The target is bacterial holo-[acyl-carrier-protein] synthase.

Target sequence: MICGVGIDLVDVERMERLLERWGERAVARLFTPSEIRHCRGKVNRAECFAARFAAKEALAKALGHGWCEHFRWLDVEVVTDRAGKPSFVISGITRELVLQKRVFLSMTHIKSHSAAIVVTEEC

Starting nanobody, numbered sequentially along the chain: EVQLVESGGGLVQTGDSLRLSCAASGSDFDFYSEAWFRQAPGKQRELVARVSYDGDIYYADFAKVRFTISRDTAKQTVYLQMSSLRPEDTAVYYCAVRALGRTYWGQGTQVTVSS

Predicted starting complex, target first:
């Protein structure tokens, strides 16, 4: 049965300012190397990063534990398949929070905002 | 790096109010989220209230009516105003901040509510 739902909305211009102000060090603290490579290849890089930020926040909200030591941002990676369907690859100690669960992710954006929704289901 | 100092705890009577403060020092990142947690003896730490980096506020069910989280950006301080306190609110209250993928915790402040 569904056991959690999280949604988050990120202002793209605010993400753009974060990327400009803090550079590679801030980006490396929030995003995996694979996510960075993916988003740097996009015309609108800030939009891509904003969507992934929203996805990780939405996951934390869906789990209710986004503030515990076992929720590590770099353990959570957003991947997309050839059709553009997003999903999570969750590694490290953060995997303990999603054991026995199915995790569903959807992302979207408009020019001004990127959004993500996460649904968790007990298996 | 972020450092957190909680204050405002103490011993009070049922029905009293308290205002907890959490002063943050360190970086001025735009994507700060702040929260209050509490832990009663023998129980797991639980969320009381949070304010997300975008201003979105959430309260636990027990806190919705009686507690208010607020932020003073100029002082880099987050507050928890607690009203109509009950003995079951007795706990150590912790301030938490998430900045750039890291969570920082204060050392906690004791709130004790007597009958």
């Amino acid at each position: 049965m569904i056991c959690g739902v999280g949604i988050d909305l990120v202002d793209v211009e605010r993400m753009e300012r974060l990327l400009e102000r803090w550079g590679e060090r801030a980006v490396a603290r929030l995003f995996t190397p694979s996510e960075i490579r993916h988003c740097r290849g996009k015309v609108n890089r800030a939009e891509c990063f904003a969507a992934r930020f929203a996805a990780k926040e939405a996951l934390a909200k869906a789990l209710g534990h986004g503030w515990c030591e076992h929720f590590r941002w770099l353990d959570v990676e957003v991947v997309t398949d050839r059709a553009g369907k997003p999903s999570f690859v969750i590694s490290g100690i953060t995997r303990e929070l999603v054991l026995q669960k199915r995790v569903f992710l959807s992302m979207t954006h408009i020019k001004s905002h990127s959004a993500a929704i996460v649904v968790t289901e007990e298996c | 790096e972020v450092q957190l100092v909680e204050s405002g705890g103490g011993l009070v009577q049922t029905g009293d109010s308290l205002r907890l403060s959490c002063a943050a020092s360190g970086s001025d990142f735009d994507f700060y989220s702040e929260a209050w947690f509490r832990q009663a003896p023998g129980k797991q730490r639980e969320l009381v209230a949070r304010v997300s980096y975008d201003g979105d506020i959430y309260y636990a069910d027990f806190a919705k009516v009686r507690f208010t989280i607020s932020r003073d950006t100029a002082k880099q301080t987050v507050y928890l105003q607690m009203s109509s306190l009950r003995p079951e609110d007795t706990a150590v209250y912790y301030c938490a901040v998430r900045a750039l993928g890291r969570t920082y915790w204060g050392q906690g402040t004791q709130v004790t509510v007597s009958s």

The structures and binding effects described here, however plausible, are computed predictions rather than measurements.

## Round 1: CDR2 and CDR3

In comparison to the starting design, the binder carrying S52N+D54G+R98Y+L100E shows a loss of predicted affinity. The model cannot place it reliably, so there are no new contacts to read. Originally, binder Arg98 hydrogen-bonds to the backbone of target Gly66 and lies against Trp67 and Trp73, while binder Leu100 rests on target Arg29. In CDR2, Ser52 grazes target Lys61 and Asp54 sits near target Asp8. I can't single out a culprit, and the starting design remains the current lead.

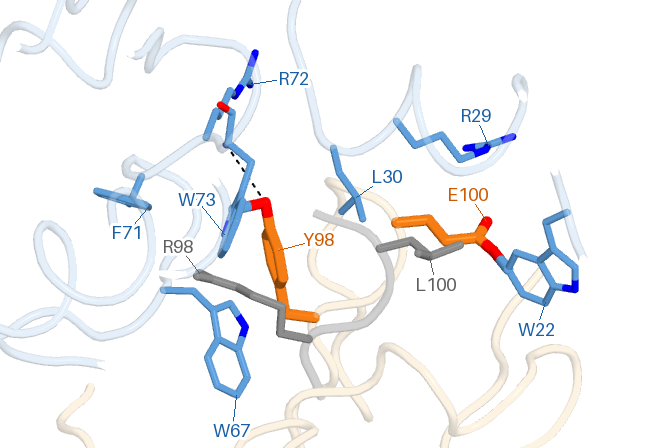
R98Y and L100E, with old side chains in gray, new ones in orange, and target residues including Arg29, Trp67 and Trp73 in blue. Dashes in these pictures mark polar contacts in a single prediction; the description keeps to bonds found in a majority of the models.

## Round 2: Positions 35 and 54

For the A35R+D54W variant, the modelled interface binds far worse, and again no trustworthy placement emerges. Binder Ala35 sits against target Trp67, where a long, charged arginine may not fit. Tryptophan at 54 removes an acid from beside target Asp8 but adds considerable bulk. Either could be responsible, and neither is kept.

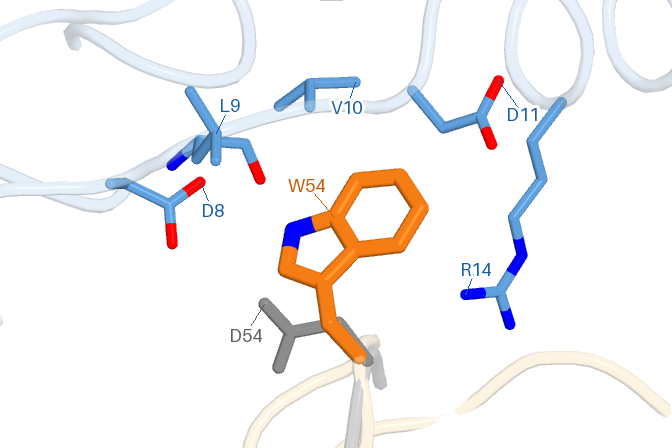
D54W laid onto the earlier design's pose, with target Asp8, Leu9, Val10, Asp11 and Arg14.

## Round 3: Positions 98 and 103

The way I see it, R98S+T103V is a non-event for predicted binding. Both binder positions still touch target Trp67, although serine lacks the arginine's reach to the Gly66 backbone and Trp73. Binder Leu100 also lets go of target Arg29. Those contacts seem dispensable here, but with nothing gained the current lead stands.

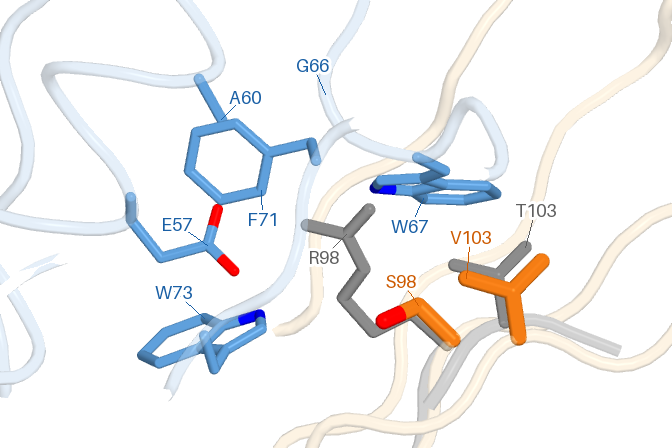
R98S and T103V, with target residues including Gly66, Trp67 and Trp73.

## Round 4: Position 102

Here's what R102L does to this binder: it leaves predicted affinity about the same. Binder Arg102 lies against target Arg29, positive beside positive. Leucine removes that charge but only brushes Arg29, and binder Leu100 loses its backbone hydrogen bond to the same residue. Any electrostatic relief may be offset by the lost contact. The edit is set aside.

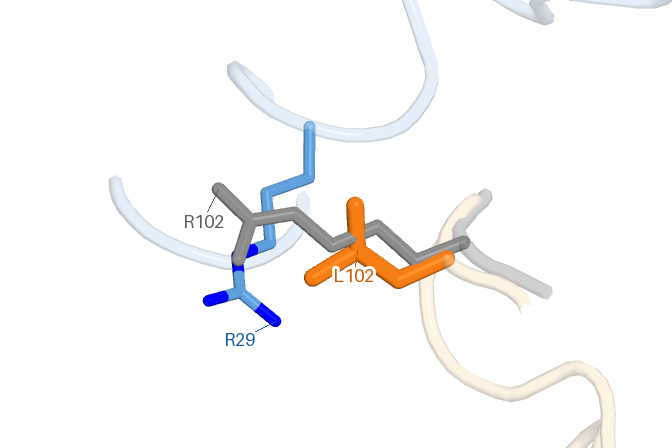
R102L beside target Arg29.

## Round 5: Position 100

L100D makes predicted binding weaker. Binder Asp100 forms a salt bridge with target Arg29, but loses the backbone hydrogen bond that Leu100 makes there. Target Leu18 and Leu30 are nearby, so I suspect that stripping water from a carboxylate in such greasy surroundings costs more than the bridge repays. That would also fit glutamate in round 1. Leucine stays.

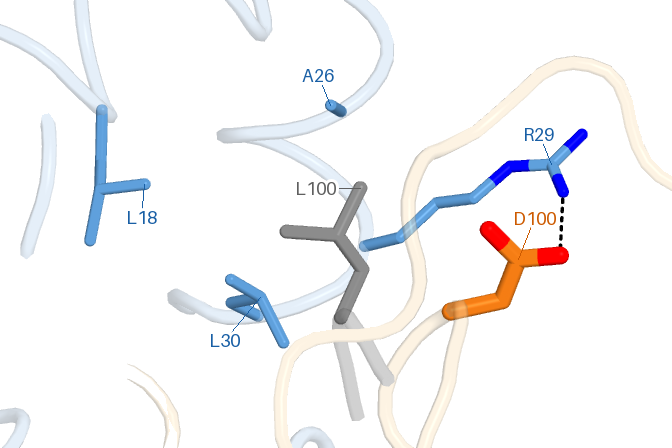
L100D among target Leu18, Ala26, Arg29 and Leu30.

## Round 6: All three loops

With D28R+D54V+G101M+R102D, predicted engagement with the target fades. In the current lead, binder Asp28 and Gly101 make only glancing contacts, while Asp54 and Arg102 each sit near a target residue of their own charge, Asp8 and Arg29 respectively. Removing those pairings looks sensible on paper, but the variant has no dependable docked structure to explain the result. It is dropped.

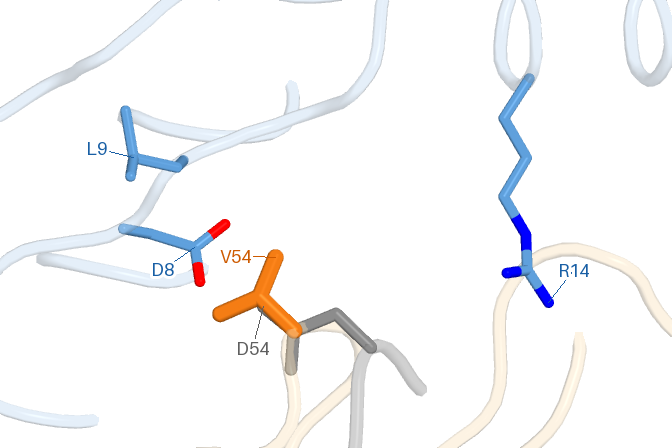
D54V near target Asp8, Leu9 and Arg14.

## Round 7: Position 29

In comparison to the current lead, the binder carrying F29W shows essentially no change in predicted affinity. Binder Phe29 lies against target Trp22, whereas the tryptophan gives up that contact and merely skims target Arg14. This aromatic pairing apparently contributes little. The current lead keeps its phenylalanine.

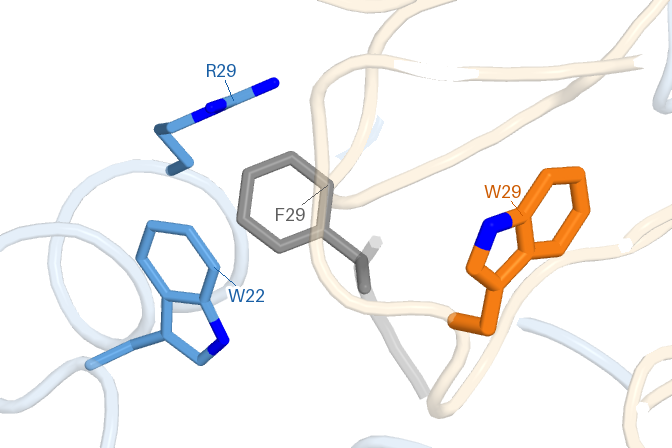
F29W, with target Trp22 and Arg29.

## Round 8: Position 50

For the R50W variant, the modelled interface binds much as before. Binder Arg50 only grazes target Lys61 and Trp67, and tryptophan settles properly against Trp67. In CDR3, however, Arg98 loses target Trp73 and Leu100 loses target Arg29. The changes may simply cancel, and the edit is not carried forward.

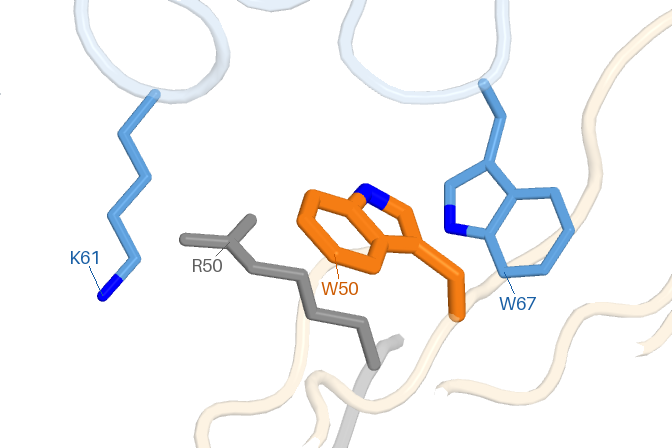
R50W beside target Lys61 and Trp67.

## Round 9: Positions 28, 33, 56 and 96

As I read it, D28L+S33I+D56R+A96N is a loss for predicted binding. Binder positions 28 and 56 go from faint contact, with target Trp22 and Lys61 respectively, to nothing persistent. Binder Ile33 and Asn96 still touch target Trp67, as serine and alanine do. The larger side chains may fit less comfortably against that ring, though the contacts don't establish it. All four edits are discarded.

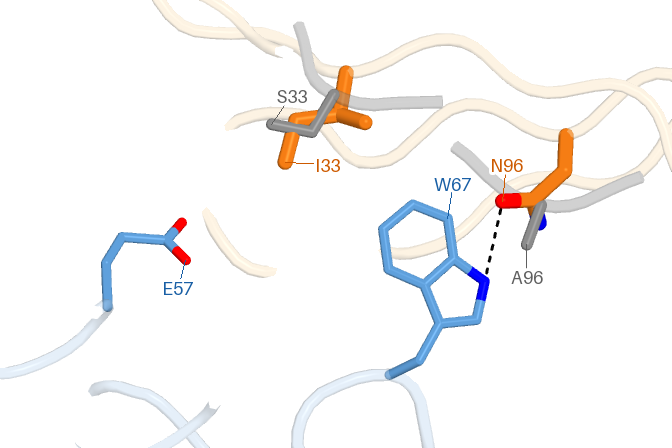
S33I and A96N, with target Glu57 and Trp67.

## Round 10: Position 53

Here's what Y53H does to this binder: it raises predicted affinity by a wide margin. Like the tyrosine, binder His53 hydrogen-bonds to target Asp8 and nestles against Asp8, Phe53 and Glu57. It actually loses the tyrosine's hydrogen bonds to target Arg14 and the Leu9 backbone, so the contacts alone don't explain the gain. My inference is that a compact polar ring suits this acid-lined site, particularly if it picks up some positive charge. This variant becomes the current lead.

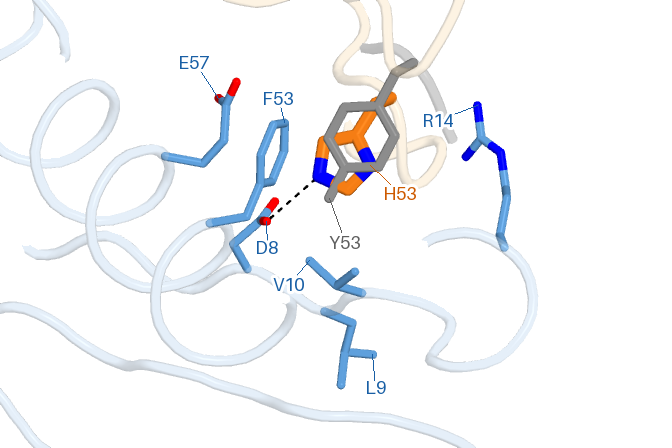
Y53H among target Asp8, Leu9, Val10, Arg14, Phe53 and Glu57.

## Round 11: Positions 33 and 56

S33Y+D56Y makes predicted binding much weaker. In the current lead, binder Asp56 forms a salt bridge with target Lys61, which tyrosine cannot replace. Binder Tyr33 loses the serine's contact with target Trp67, the nanobody moves, and its Ala35, Phe37 and Ala96 all come off that tryptophan too. Crowding at 33 is a plausible cause, but it can't be separated from the lost bridge. Neither edit survives.

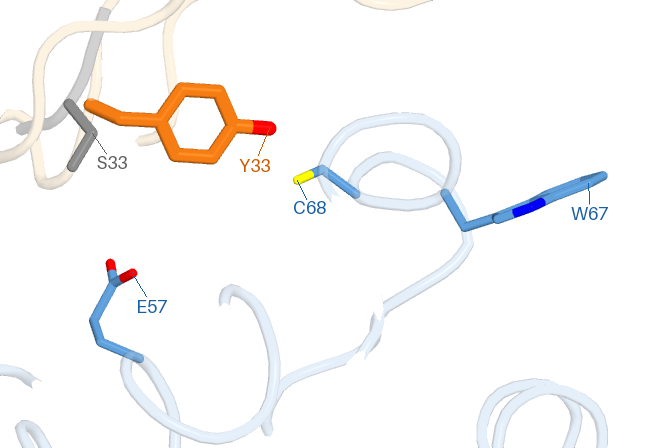
S33Y, with target Glu57, Trp67 and Cys68.

## Round 12: Positions 30 and 31

With D30E+F31L, predicted engagement with the target intensifies. Binder Asp30 pairs with target Arg21, whereas the longer glutamate bridges to Arg14 and Arg17 and lies along Arg17 and Leu18. Binder Leu31 covers the same largely hydrophobic patch as phenylalanine: target Val10, Arg14, Met15, Leu18 and Phe53. Binder Leu47 and Arg50 also gain contact with target His65 and Trp67, respectively. The new salt bridges are an attractive explanation, but leucine may also fit better. Both edits enter the current lead.

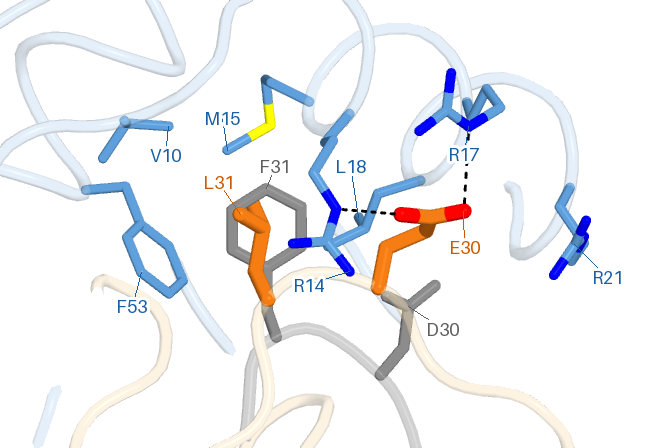
F31L and D30E, with target Val10, Arg14, Met15, Arg17, Leu18, Arg21 and Phe53.

## Round 13: Position 53 again

In comparison to the current lead, the binder carrying H53M shows a large loss of predicted affinity. Methionine cannot reproduce the histidine's hydrogen bond to target Asp8, and it leaves Asp8 and Glu57 for the greasier Met15 and Leu18. The nanobody repositions, and its Glu30 loses target Arg14 and pairs with Arg21. Tyrosine and histidine both bond to Asp8, so I infer that this polar link helps hold the binder in register. His53 stays.

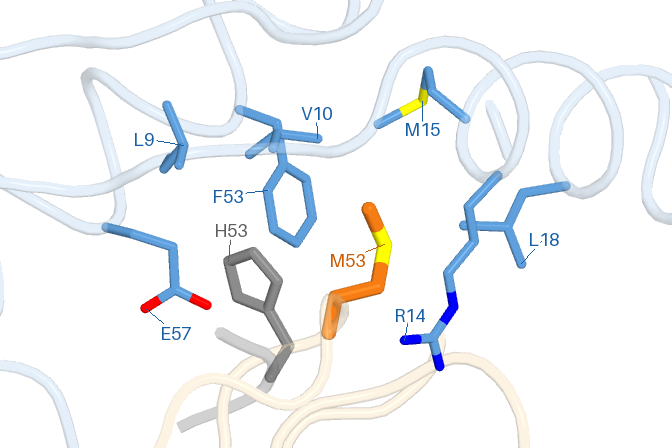
H53M among target Leu9, Val10, Arg14, Met15, Leu18, Phe53 and Glu57.

## Round 14: Positions 27, 54, 96 and 98

For the S27G+D54Y+A96V+R98V variant, the modelled interface binds far worse. Binder Tyr54 hydrogen-bonds to target Lys61 and the Ile7 backbone, but gives up the aspartate's salt bridge to Lys61. Binder Val96 hardly reaches target Trp67, Val98 loses the bond to the target Gly66 backbone, and Gly27 loses a faint touch on target Trp22. Binder Glu30 also parts from target Arg17. New hydrogen bonds apparently don't compensate for these scattered losses, and the current lead is unchanged.

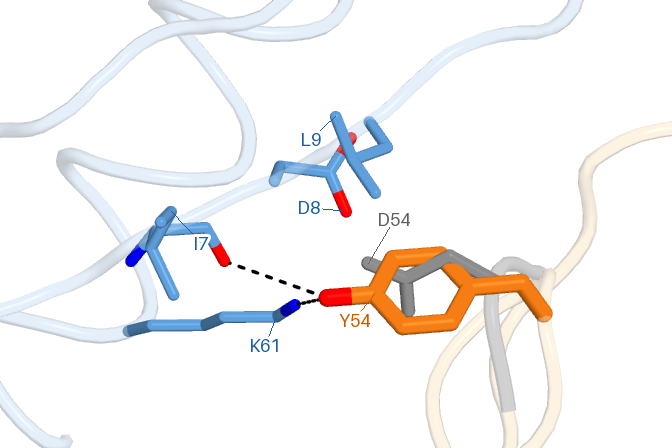
D54Y beside target Ile7, Asp8, Leu9 and Lys61.

## Round 15: CDR1 and CDR3

To my eye, S33T+R98K+A99F+R102L is a gain for predicted binding. Binder Ala99 has no lasting contact, while phenylalanine reaches target Leu18 and Trp22. Binder Thr33 and Lys98 stay against target Trp67, though lysine drops the bond to the Gly66 backbone. Binder Leu102 rests on target Arg29 without the arginine's repulsion. The new hydrophobic contact at 99 is my favored explanation, since R102L alone was neutral in an earlier background, but no variant isolates it. All four edits join the current lead.

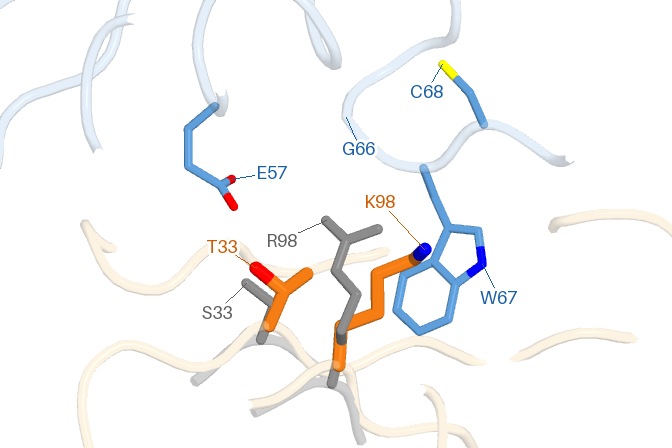
R98K and S33T, with target Glu57, Gly66, Trp67 and Cys68.

## Round 16: Position 102 again

Here's what L102F does to this binder: it keeps predicted affinity roughly unchanged. Phenylalanine lies against target Arg29 just as leucine does. An aromatic ring can interact favorably with an arginine's charge, but no benefit shows here, so the current lead retains Leu102.

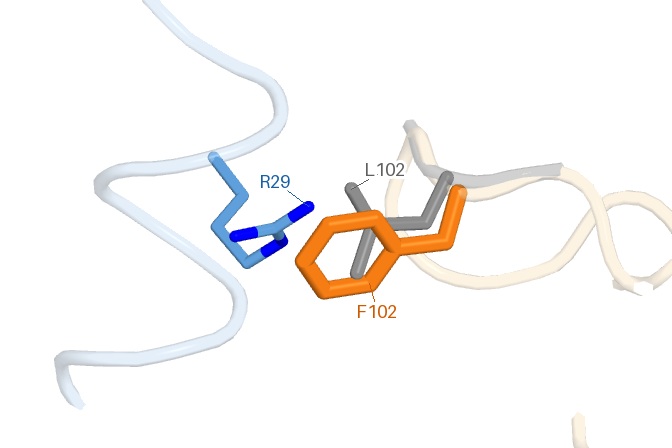
L102F beside target Arg29.

## Round 17: Positions 52, 58, 97 and 101

S52E+Y58F+V97I+G101R makes predicted binding weaker. Binder Glu52 puts a negative charge near target Glu57, and Phe58 loses the tyrosine's contact with target His65. Binder Arg101 gains contact with target Leu30 and Trp73, while Ile97, like valine, only skims target Trp67. Binder Arg50, His53 and Asp54 all lose hydrogen bonds, so I suspect a disturbed CDR2 outweighs anything gained in CDR3. None of these edits is kept.

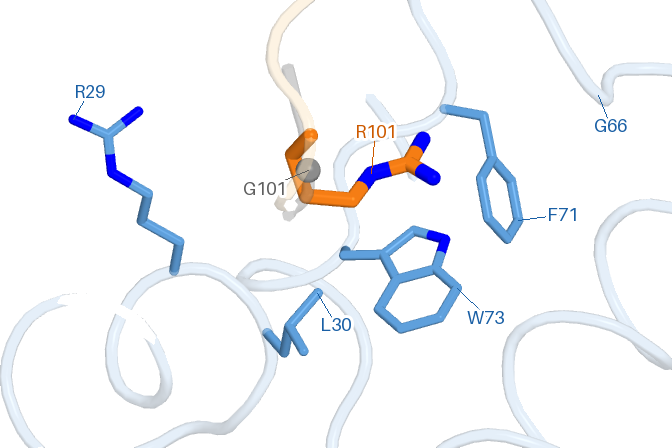
G101R, with target Arg29, Leu30, Gly66, Phe71 and Trp73.

## Round 18: Positions 30 and 101

With E30Y+G101Y, predicted engagement with the target fades. Binder Tyr30 lies along target Arg17, Leu18 and Arg21 and hydrogen-bonds to Arg21, but forfeits the glutamate's salt bridges to Arg14 and Arg17. Binder Tyr101 reaches target Arg72 and Trp73, where glycine has little contact. Losing the acid among arginines seems a likely cost, though the loop may also need glycine's flexibility. The current lead holds.

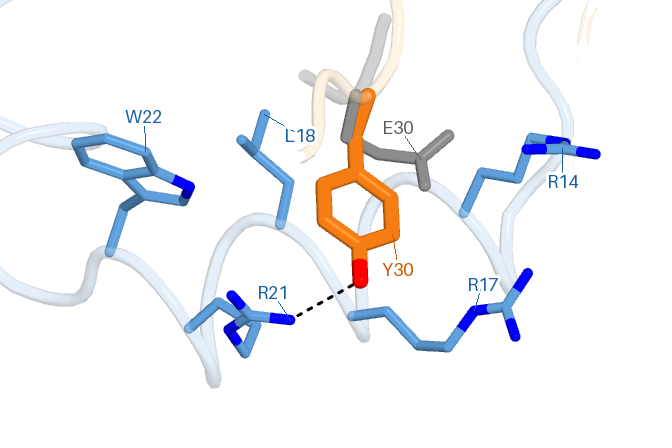
E30Y among target Arg14, Arg17, Leu18, Arg21 and Trp22.

## Round 19: Positions 99 and 102

In comparison to the current lead, the binder carrying F99W+L102K shows little change in predicted affinity. Binder Trp99 keeps target Trp22 but not Leu18, and Lys102 retains only a fleeting contact with target Arg29. Binder Leu100 also slips off target Trp22. Both edited positions seem to tolerate these side chains, but the variant is not adopted.

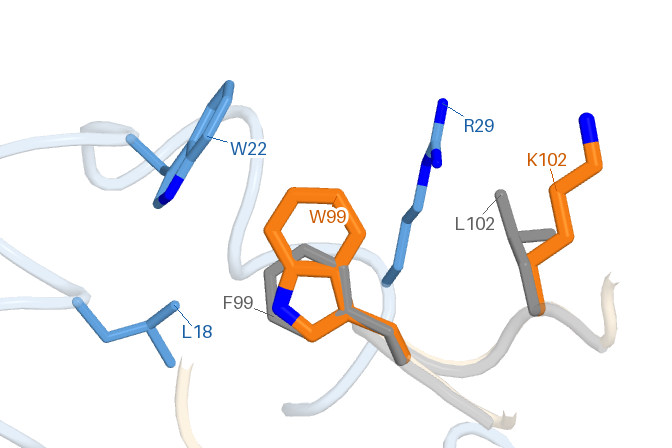
F99W and L102K, with target Leu18, Trp22 and Arg29.

## What the predictions favor

The best design overall comes from round 15 and carries D30E+F31L+S33T+Y53H+R98K+A99F+R102L. It is predicted to bind far better than the start, with a confidently modelled interface.

Final sequence: EVQLVESGGGLVQTGDSLRLSCAASGSDFELYTEAWFRQAPGKQRELVARVSHDGDIYYADFAKVRFTISRDTAKQTVYLQMSSLRPEDTAVYYCAVKFLGLTYWGQGTQVTVSS

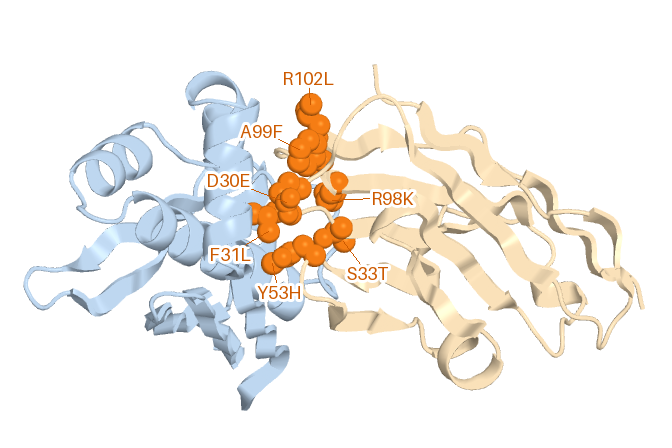
The whole final complex, with the target in pale blue, the binder in pale orange, and side chains that differ from the start as orange spheres.

The clearest preference is at binder position 53, where the predictions favor histidine, a compact hydrogen-bonding ring that meets target Asp8 beside Phe53 and Glu57. Tyrosine and methionine each fare much worse.

Along the target's arginine-rich helix, the favored pairing is glutamate at binder 30, reaching Arg14 and Arg17, with leucine at 31 against Val10, Met15 and Phe53. The neighboring target surface around Leu18 and Trp22 suits an aromatic at binder 99 and leucine at 100.

Target Trp67 is cradled by binder Thr33, Ala35, Phe37, Ala96, Lys98 and Thr103. The predictions favor keeping 33, 35 and 96 small, and retaining Asp54 and Asp56, which pair with target Lys61 despite Asp54's proximity to Asp8. Every variant replacing Asp54 or binder Gly101 is predicted to bind worse, though these preferences all rest on combined edits. Binder position 102 is forgiving, accepting arginine, lysine, leucine or phenylalanine.

The things to avoid are an acid at binder 100, probably another at 52 beside target Glu57, and large side chains crowding the small positions around target Trp67. An added salt bridge or aromatic contact does not by itself bring a predicted gain, especially when existing contacts are lost in exchange.